Student: How does a small protein hold on to a surface where oily and aromatic side chains sit among lysines, arginines and histidines? That is the problem posed by this site on a carboxymuconolactone decarboxylase family protein from an unclassified Boseongicola.

The target is: MSAAKYENRQNFEMSHWPELRQAWNDMLKLIFPGREVSGELKQMVFTVASLASGCVHCQSHGSYHLHKIGMPDEKIQALWSFESSDLFSDAERAALSLALAAGAAPNASGPEHFVELRKHFTDSQIIEILAVIAAGGYLNRWKDTIATVTY

The starting minibinder, 70 residues long, is: MEYTEEELKEIIEMANWIVLRVEESSWFEGISLEQAMEDRFSDPSQREKHKKYLPEYKEVVKEMVELAEN

Predicted complex (target, then binder):
């Protein structure tokens, strides 16, 4: 392996501010696992929000992890058209609608998204959905920017 | 075995991609990076998908995971 090329990328991302890296990893391990909102829904929310932000690298991860937890291929493929698909419940569509709108730049979320969410989710669950979307945006921006580092 | 510059780029780029997936699995499952890495390389579908340079991917990913945990 080219140790210089490999070391430079990992060294640049991982080693210059280890306290920050540890803090965001700790935060993400609170946010992404299932809690009151299932891990399955959080995975879908992350995937749709990442798509909305233009993160190409994030699309293929959503497919893998959703397969791993047993989601049928038909439903995974329908994520990109979730609004019109009968494969998603009304609750799922409400969360994914927010993910699509809030993951976009500029942010396209509005009061109508929360009117719909409150039909299906408690305030605590809505905060979990928001946290996934926001953390996804943080990761998307960081990872997409790091991919452009020169050496 | 010696690799061309193009082969090394392919190996390193795929290993970087795998590390991203390992990190995400670690967060979503609440497990260590090392455990997420071991789970991924034990999954037959992932072994088949990545079989071309599988030993090389495992070596590079292991090094990246060790850097991330230090």
């Amino acid at each position: 392996m080219s140790a210089a090329k490999y070391e430079n990328r990992q060294n640049f991302e991982m080693s210059h501010w280890p306290e920050l890296r540890q803090a965001w990893n700790d935060m993400l391990k609170l946010i992404f696992p299932g809690r009151e909102v299932s891990g399955e829904l959080k995975q879908m929310v992350f995937t749709v929000a990442s798509l909305a932000s233009g993160c190409v690298h994030c699309q293929s991860h959503g497919s893998y992890h959703l397969h791993k937890i047993g989601m049928p291929d038909e439903k995974i493929q329908a994520l990109w058209s979730f609004e019109s698909s009968d494969l998603f419940s009304d609750a799922e569509r409400a969360a994914l609608s927010l993910a699509l709108a809030a993951g976009a730049a500029p942010n396209a979320s509005g009061p109508e998204h929360f009117v719909e969410l409150r039909k299906h989710f408690t305030d605590s669950q809505i905060i979990e959905i928001l946290a996934v979307i926001a953390a996804g945006g943080y990761l998307n921006r960081w990872k997409d920017t790091i991919a452009t580092v020169t050496y | 075995m010696e690799y061309t510059e193009e082969e090394l780029k392919e190996i390193i780029e795929m290993a970087n991609w795998i590390v991203l997936r390992v990190e995400e699995s670690s967060w979503f499952e609440g497990i260590s990076l090392e455990q997420a890495m071991e789970d991924r390389f034990s999954d037959p579908s992932q072994r088949e998908k990545h079989k071309k340079y599988l030993p090389e991917y495992k070596e590079v990913v292991k090094e990246m995971v060790e850097l991330a945990e230090n």

Tutor: It has to cover the oily patches without leaving polar groups cut off from both water and partners. Every structure and every change in binding here comes from computation, not measurement. We compare each mutant with the incumbent, the best design so far, and swaps always refer to the binder.

Student: If we make S25N+G30M+I31W+Q46M, do we lose affinity?

Tutor: Yes, predicted affinity falls. Binder Q46 originally rests against target Y64, while the other three only graze the target. Larger side chains may crowd that edge, but the mutant has no reliable pose in which to check. The start remains the incumbent.

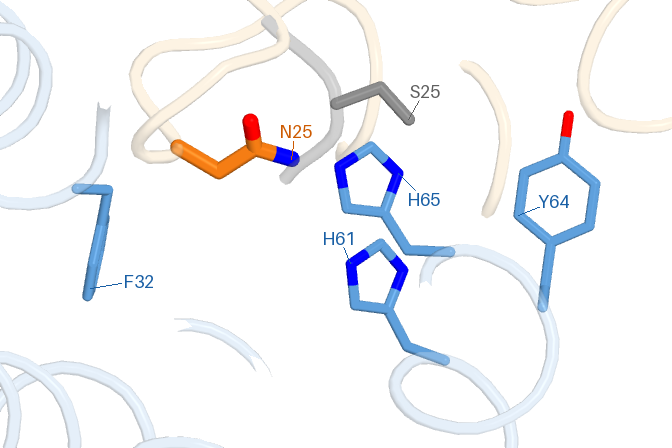
S25N overlaid on the incumbent's pose near target F32, H61, Y64 and H65, with the old side chain gray, the new orange and target residues blue. Each close-up shows one of several predicted models, with close polar atoms joined by dashes; some don't hold up in repeat predictions, and the text doesn't count them.

Student: If the L8P+E23D+F28Q+D39E mutant were made, would it lose grip on the target?

Tutor: Yes, its predicted grip would loosen. In the incumbent, binder F28 nestles among target F32, Q43, F46 and H65, and binder E23 pairs with target R21 and K143. The mutant cannot be placed confidently. Losing the ring, shortening the acid and putting proline in a helix could each hurt.

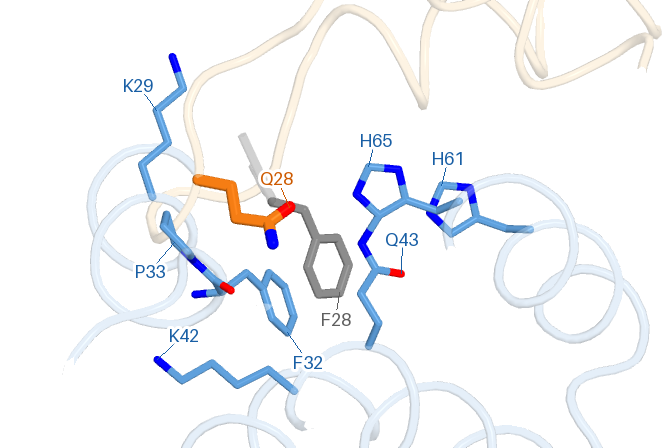
F28Q overlaid on the incumbent's pose, near target F32, Q43 and H65.

Student: Consider I12T+E24D+S26A+A68S. Does it raise, lower or preserve binding?

Tutor: It lowers predicted binding. Binder E24 starts out hydrogen-bonded to target H61, and binder A68 touches target M14. Aspartate may be too short for that bond, though the new contacts are uncertain.

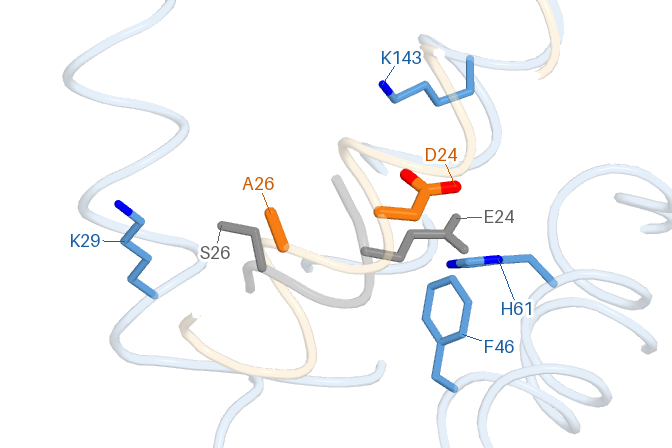
E24D and S26A, with target K29, F46, H61 and K143.

Student: Sort W27I+R40M+D43F+M64L into a bin: stronger binder, weaker binder or no change.

Tutor: No real change is predicted, so the incumbent stays. Binder W27 hydrogen-bonds to target N25 and lies against L28, K29, F32 and L139; isoleucine keeps only target L28. Binder L64 also makes lighter contact. Meanwhile, binder M40 holds on to target Y64, and binder F43 covers target Y64, H67 and K68. Gains may offset losses, though the pose shifts too.

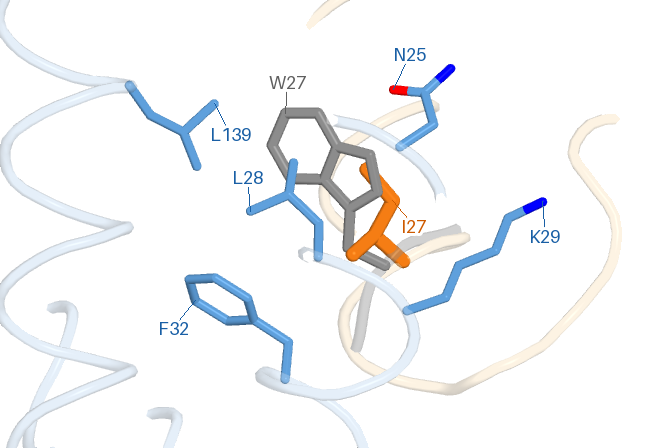
W27I, with target N25, L28, K29, F32 and L139.

Student: If we introduced W27M+F28A+I31T+A68H, should we expect improvement?

Tutor: No, expect a decline. This removes both binder rings that meet the patch around target F32, and no dependable pose emerges. Lost hydrophobic packing is a plausible cause.

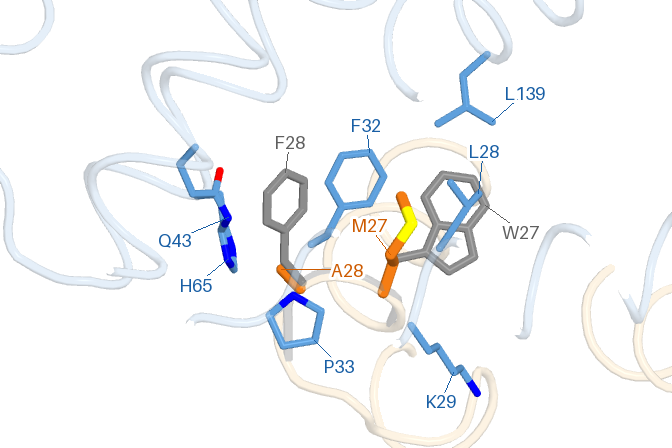
W27M and F28A overlaid on the incumbent's pose, near target L28, F32 and L139.

Student: Do we lose affinity with N16Q+E24N+W27K+M64S?

Tutor: Yes, computed affinity falls, and the binding geometry is unclear. Lysine would bring a charge to where binder W27 meets target L28 and L139, while asparagine might not reach target H61 as binder E24 does.

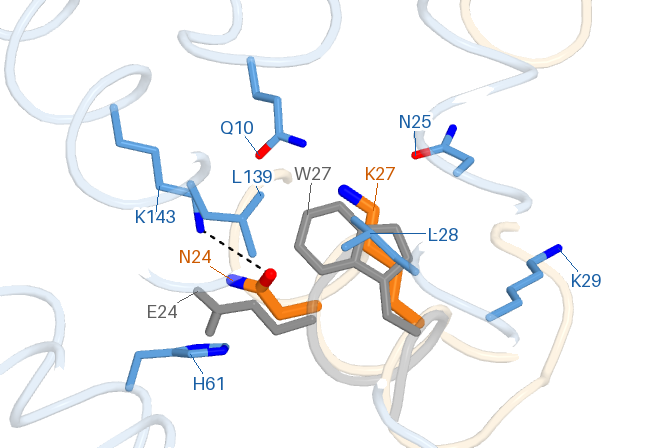
W27K and E24N, with target N25, L28, H61 and L139.

Student: Would a V19F+D43F mutant lose its grip?

Tutor: No, its predicted grip would tighten greatly, and it becomes the incumbent. Binder V19 has no steady partner, but F19 reaches target Q10 and M14. Binder D43 only brushes target Y64, whereas F43 lies against target Y64, H67 and K68. Both rings probably bury surface that the smaller residues leave open, and we cannot divide the credit.

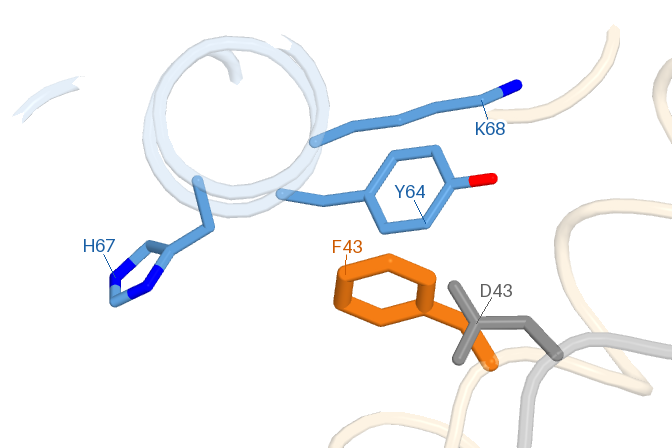
D43F, with target Y64, H67 and K68.

Student: Take L8V+F19M+F43W+E59L on that new incumbent. Is binding raised, lowered or preserved?

Tutor: Lowered, in the prediction. Binder M19 hardly reaches target M14, and binder W43 misses target H67, so a bigger ring need not cover more. Binder positions 8 and 59 also give up target M1. Any of these losses could contribute.

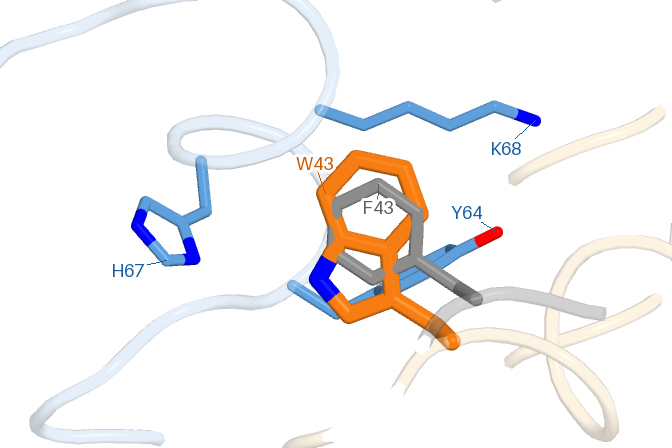
F43W, with target Y64, H67 and K68.

Student: Where does E29D+Q46Y+E63R+L67Q belong: stronger, weaker or unchanged?

Tutor: It is a weaker predicted binder. Binder D29 keeps the salt bridge to target K68, but binder Y46 leaves target Y64, binder R63 leaves target S2 and A3, and binder Q67 only skims target N11. The cost may be spread over these lost contacts.

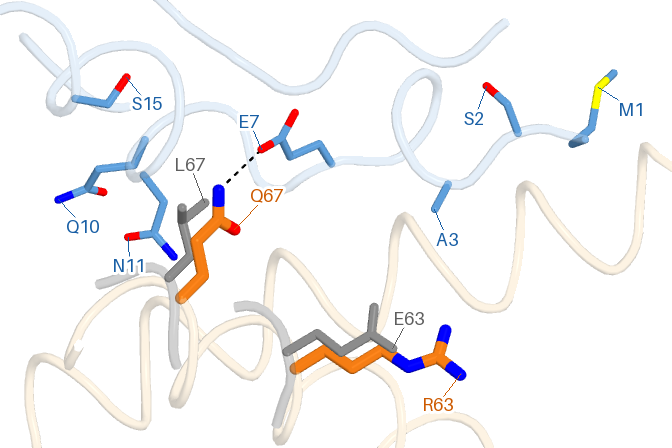
E63R and L67Q, with target S2, A3, Q10 and N11.

Student: Should we expect Y3I+R21M+E24D+E63I to improve the binder?

Tutor: No, expect a steep decline. In the incumbent, binder R21 and E24 both hydrogen-bond to target H61, and binder E63 bonds to the backbone of target A3. Disturbing these together may be too much, although there is no trustworthy pose to show it.

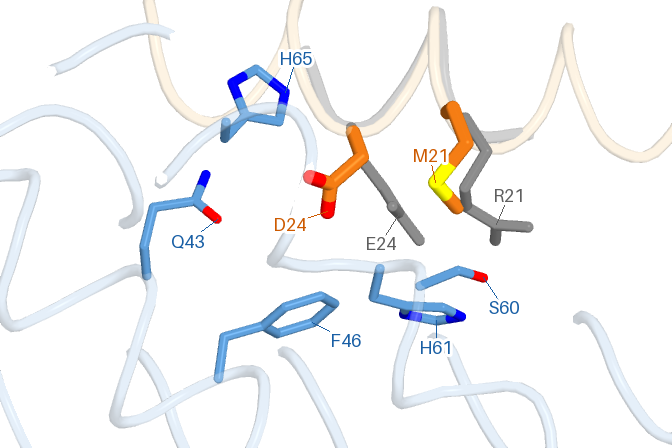
E24D and R21M overlaid on the incumbent's pose, near target F46, H61 and H65.

Student: If we make M1S+N16L+E23D+L67Q, does affinity drop?

Tutor: Yes, predicted affinity drops sharply. Binder E23 bridges target R21 and K143, but the shorter aspartate holds only the arginine. Binder L16 cannot keep asparagine's hydrogen bond to target Q10, and binder Q67 sits more loosely than leucine on target Q10 and N11. Reach seems to matter, but no swap is isolated.

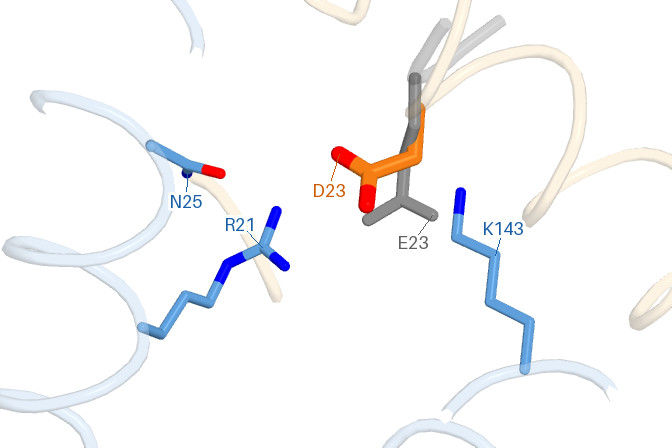
E23D, with target R21, N25 and K143.

Student: Would E29Q alone loosen the grip?

Tutor: Yes, the modelled grip would loosen a great deal. Binder E29 touches target H65 and forms a salt bridge with K68, whereas glutamine merely grazes that lysine. The two side chains are nearly the same size, which points to the negative charge as the important feature.

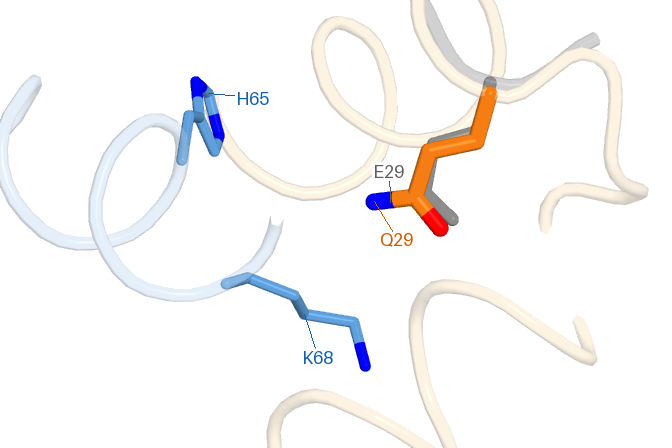
E29Q, with target H65 and K68.

Student: Consider L8M+F28Y+R40A+E63I. Does binding rise, fall or hold?

Tutor: It is predicted to fall a long way, with no convincing pose. Binder F28 fits among target F32, K42, Q43 and F46, where an added hydroxyl may lack room or a partner. Trimming binder R40, which rests on target Y64, could also matter, as could the other swaps.

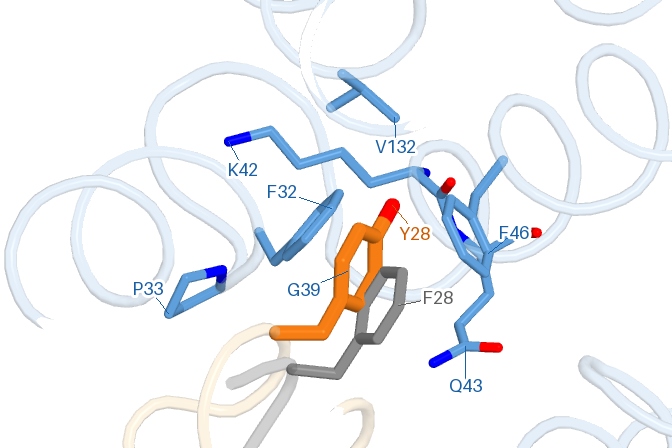
F28Y overlaid on the incumbent's pose, near target F32, K42, Q43 and F46.

Student: Which bin takes W17N+L20D+R21V+S45R: stronger, weaker or no change?

Tutor: Stronger, by prediction, and all four swaps pass into the incumbent. Binder L20 simply leans on target K143, while D20 forms salt bridges with target R9 and K143. Binder R45 pairs with target D73, where serine has no partner. Binder position 17 trades contact with target S60 for H57 and a hydrogen bond to H61. Binder V21 gives up arginine's hydrogen bond but sits against target H61 and Y64. Better charge matching is a likely contributor.

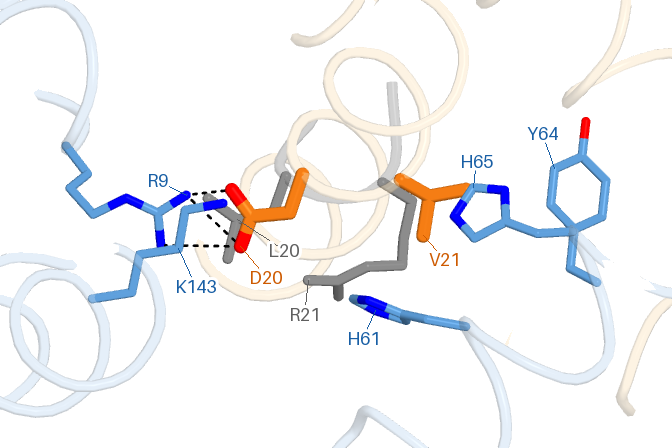
L20D and R21V, with target R9, H61, Y64 and K143.

Student: If we then introduced E13M, should we expect improvement?

Tutor: Yes, improvement is expected, and this mutant becomes the incumbent. Binder E13 has no lasting contact, whereas methionine lies against target Y151. A flexible nonpolar chain suits an aromatic ring, which may explain the gain. Elsewhere, binder F43 regains contact with target K68.

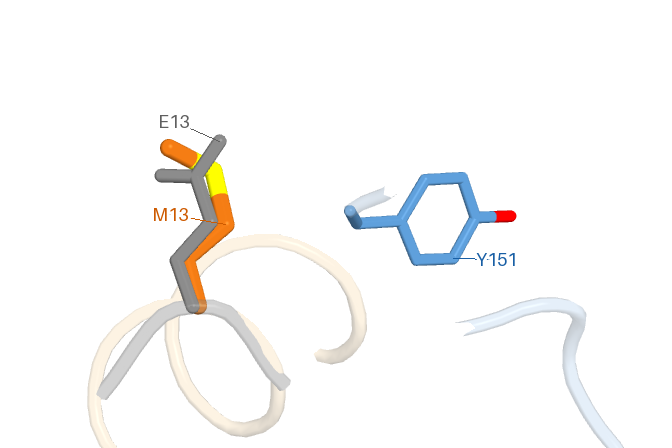
E13M, with target Y151.

Student: Do we lose affinity if we make N16A+E24M?

Tutor: Yes, computed affinity falls heavily. Binder E24 hydrogen-bonds to target H61 and H65; methionine keeps only the contact with target F46. Binder A16 loses asparagine's bond to the backbone of target Y151, and binder K9, I12 and M13 lose that tyrosine too. Either group of losses could be responsible.

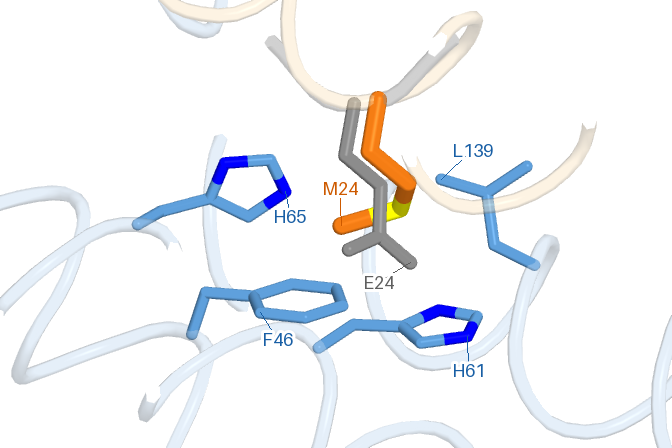
E24M, with target F46, H61, H65 and L139.

Student: If the L67Y mutant were made, would it lose grip?

Tutor: No, its predicted grip stays about the same, and the incumbent keeps leucine. Binder L67 already covers target N11 and M14. Tyrosine adds contact with target Q10 and a hydrogen bond to N11, but a bond that merely replaces one to water may bring little.

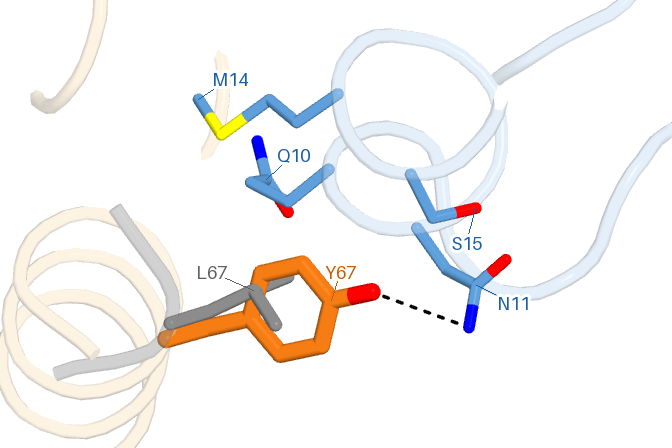
L67Y, with target Q10, N11, M14 and S15.

Student: Does K9Q+S26A+W27F+E29Y raise, lower or preserve binding?

Tutor: It lowers predicted binding severely, and the mutant's placement is uncertain. Phenylalanine lacks the ring NH that binder W27 offers target N25, and tyrosine cannot replace the salt bridge from binder E29 to target K68. That agrees with E29Q, though other swaps may share the blame.

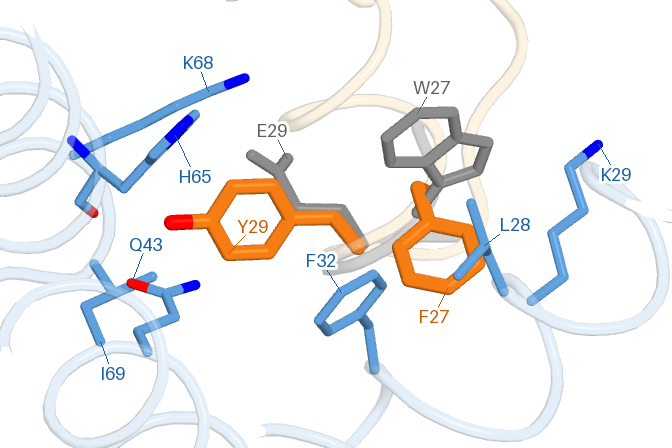
W27F and E29Y overlaid on the incumbent's pose, near target L28, F32, H65 and K68.

Student: Sort F19L+D20Y+S25W+L67N: stronger, weaker or no change?

Tutor: A much weaker predicted binder, without a reliable pose. It removes the charge that binder D20 presents to target R9 and K143, and replaces binder F19 and L67, both resting on target M14. Tryptophan at binder position 25 might also crowd the interface.

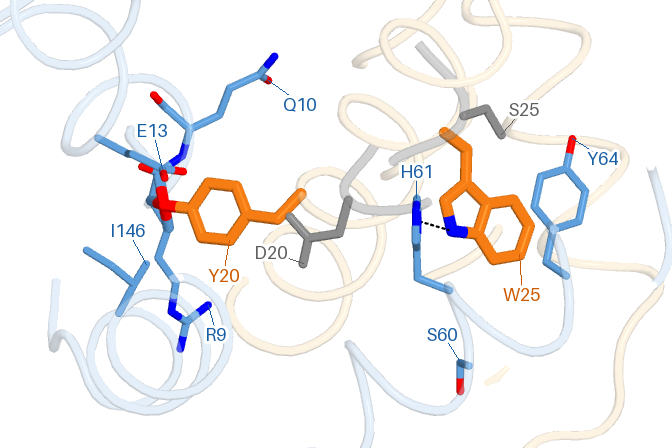
D20Y and S25W, with target R9, Q10, H61 and Y64.

Student: Which design ranks best overall?

Tutor: The one carrying E13M+W17N+V19F+L20D+R21V+D43F+S45R. It is predicted to bind far better than the start, with a confidently modelled interface.

Its sequence is: MEYTEEELKEIIMMANNIFDVVEESSWFEGISLEQAMEDRFSFPRQREKHKKYLPEYKEVVKEMVELAEN

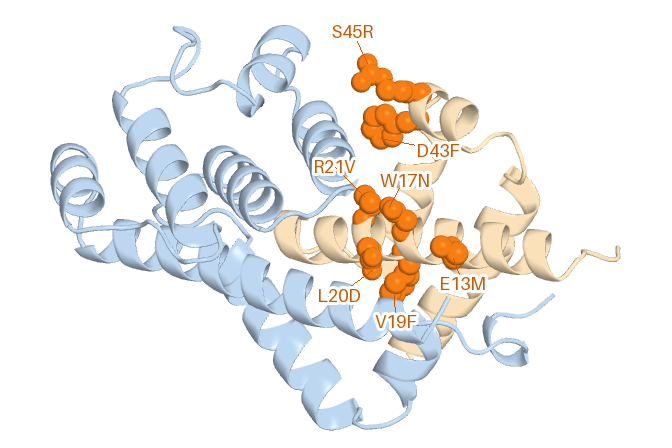
The final complex, with the target pale blue, the binder pale orange and side chains that differ from the start as orange spheres.

Student: So what does this target want from a binder?

Tutor: The predictions favor a first helix that mixes acids with aromatic rings. Binder D20 and E23 face the target's R9, R21 and K143, binder E24 bonds to target H61 and H65, and binder E29 pairs with target K68. That last charge has the clearest support, since it is changed alone. Binder W27 and F28 fill the patch around target F32, while binder N16 and N17 supply hydrogen bonds.

Around that core, they favor phenylalanines at binder positions 19 and 43, against target M14 and Y64 respectively, and methionine at 13 against target Y151. Binder V21 and R45 belong to a favorable combination, and position 67 accepts leucine or tyrosine.

They argue against neutralizing or shortening the key acids, replacing binder W27 or F28, and putting proline in the first helix. Most of those warnings come from mutants with several swaps, so they are less certain for any single position.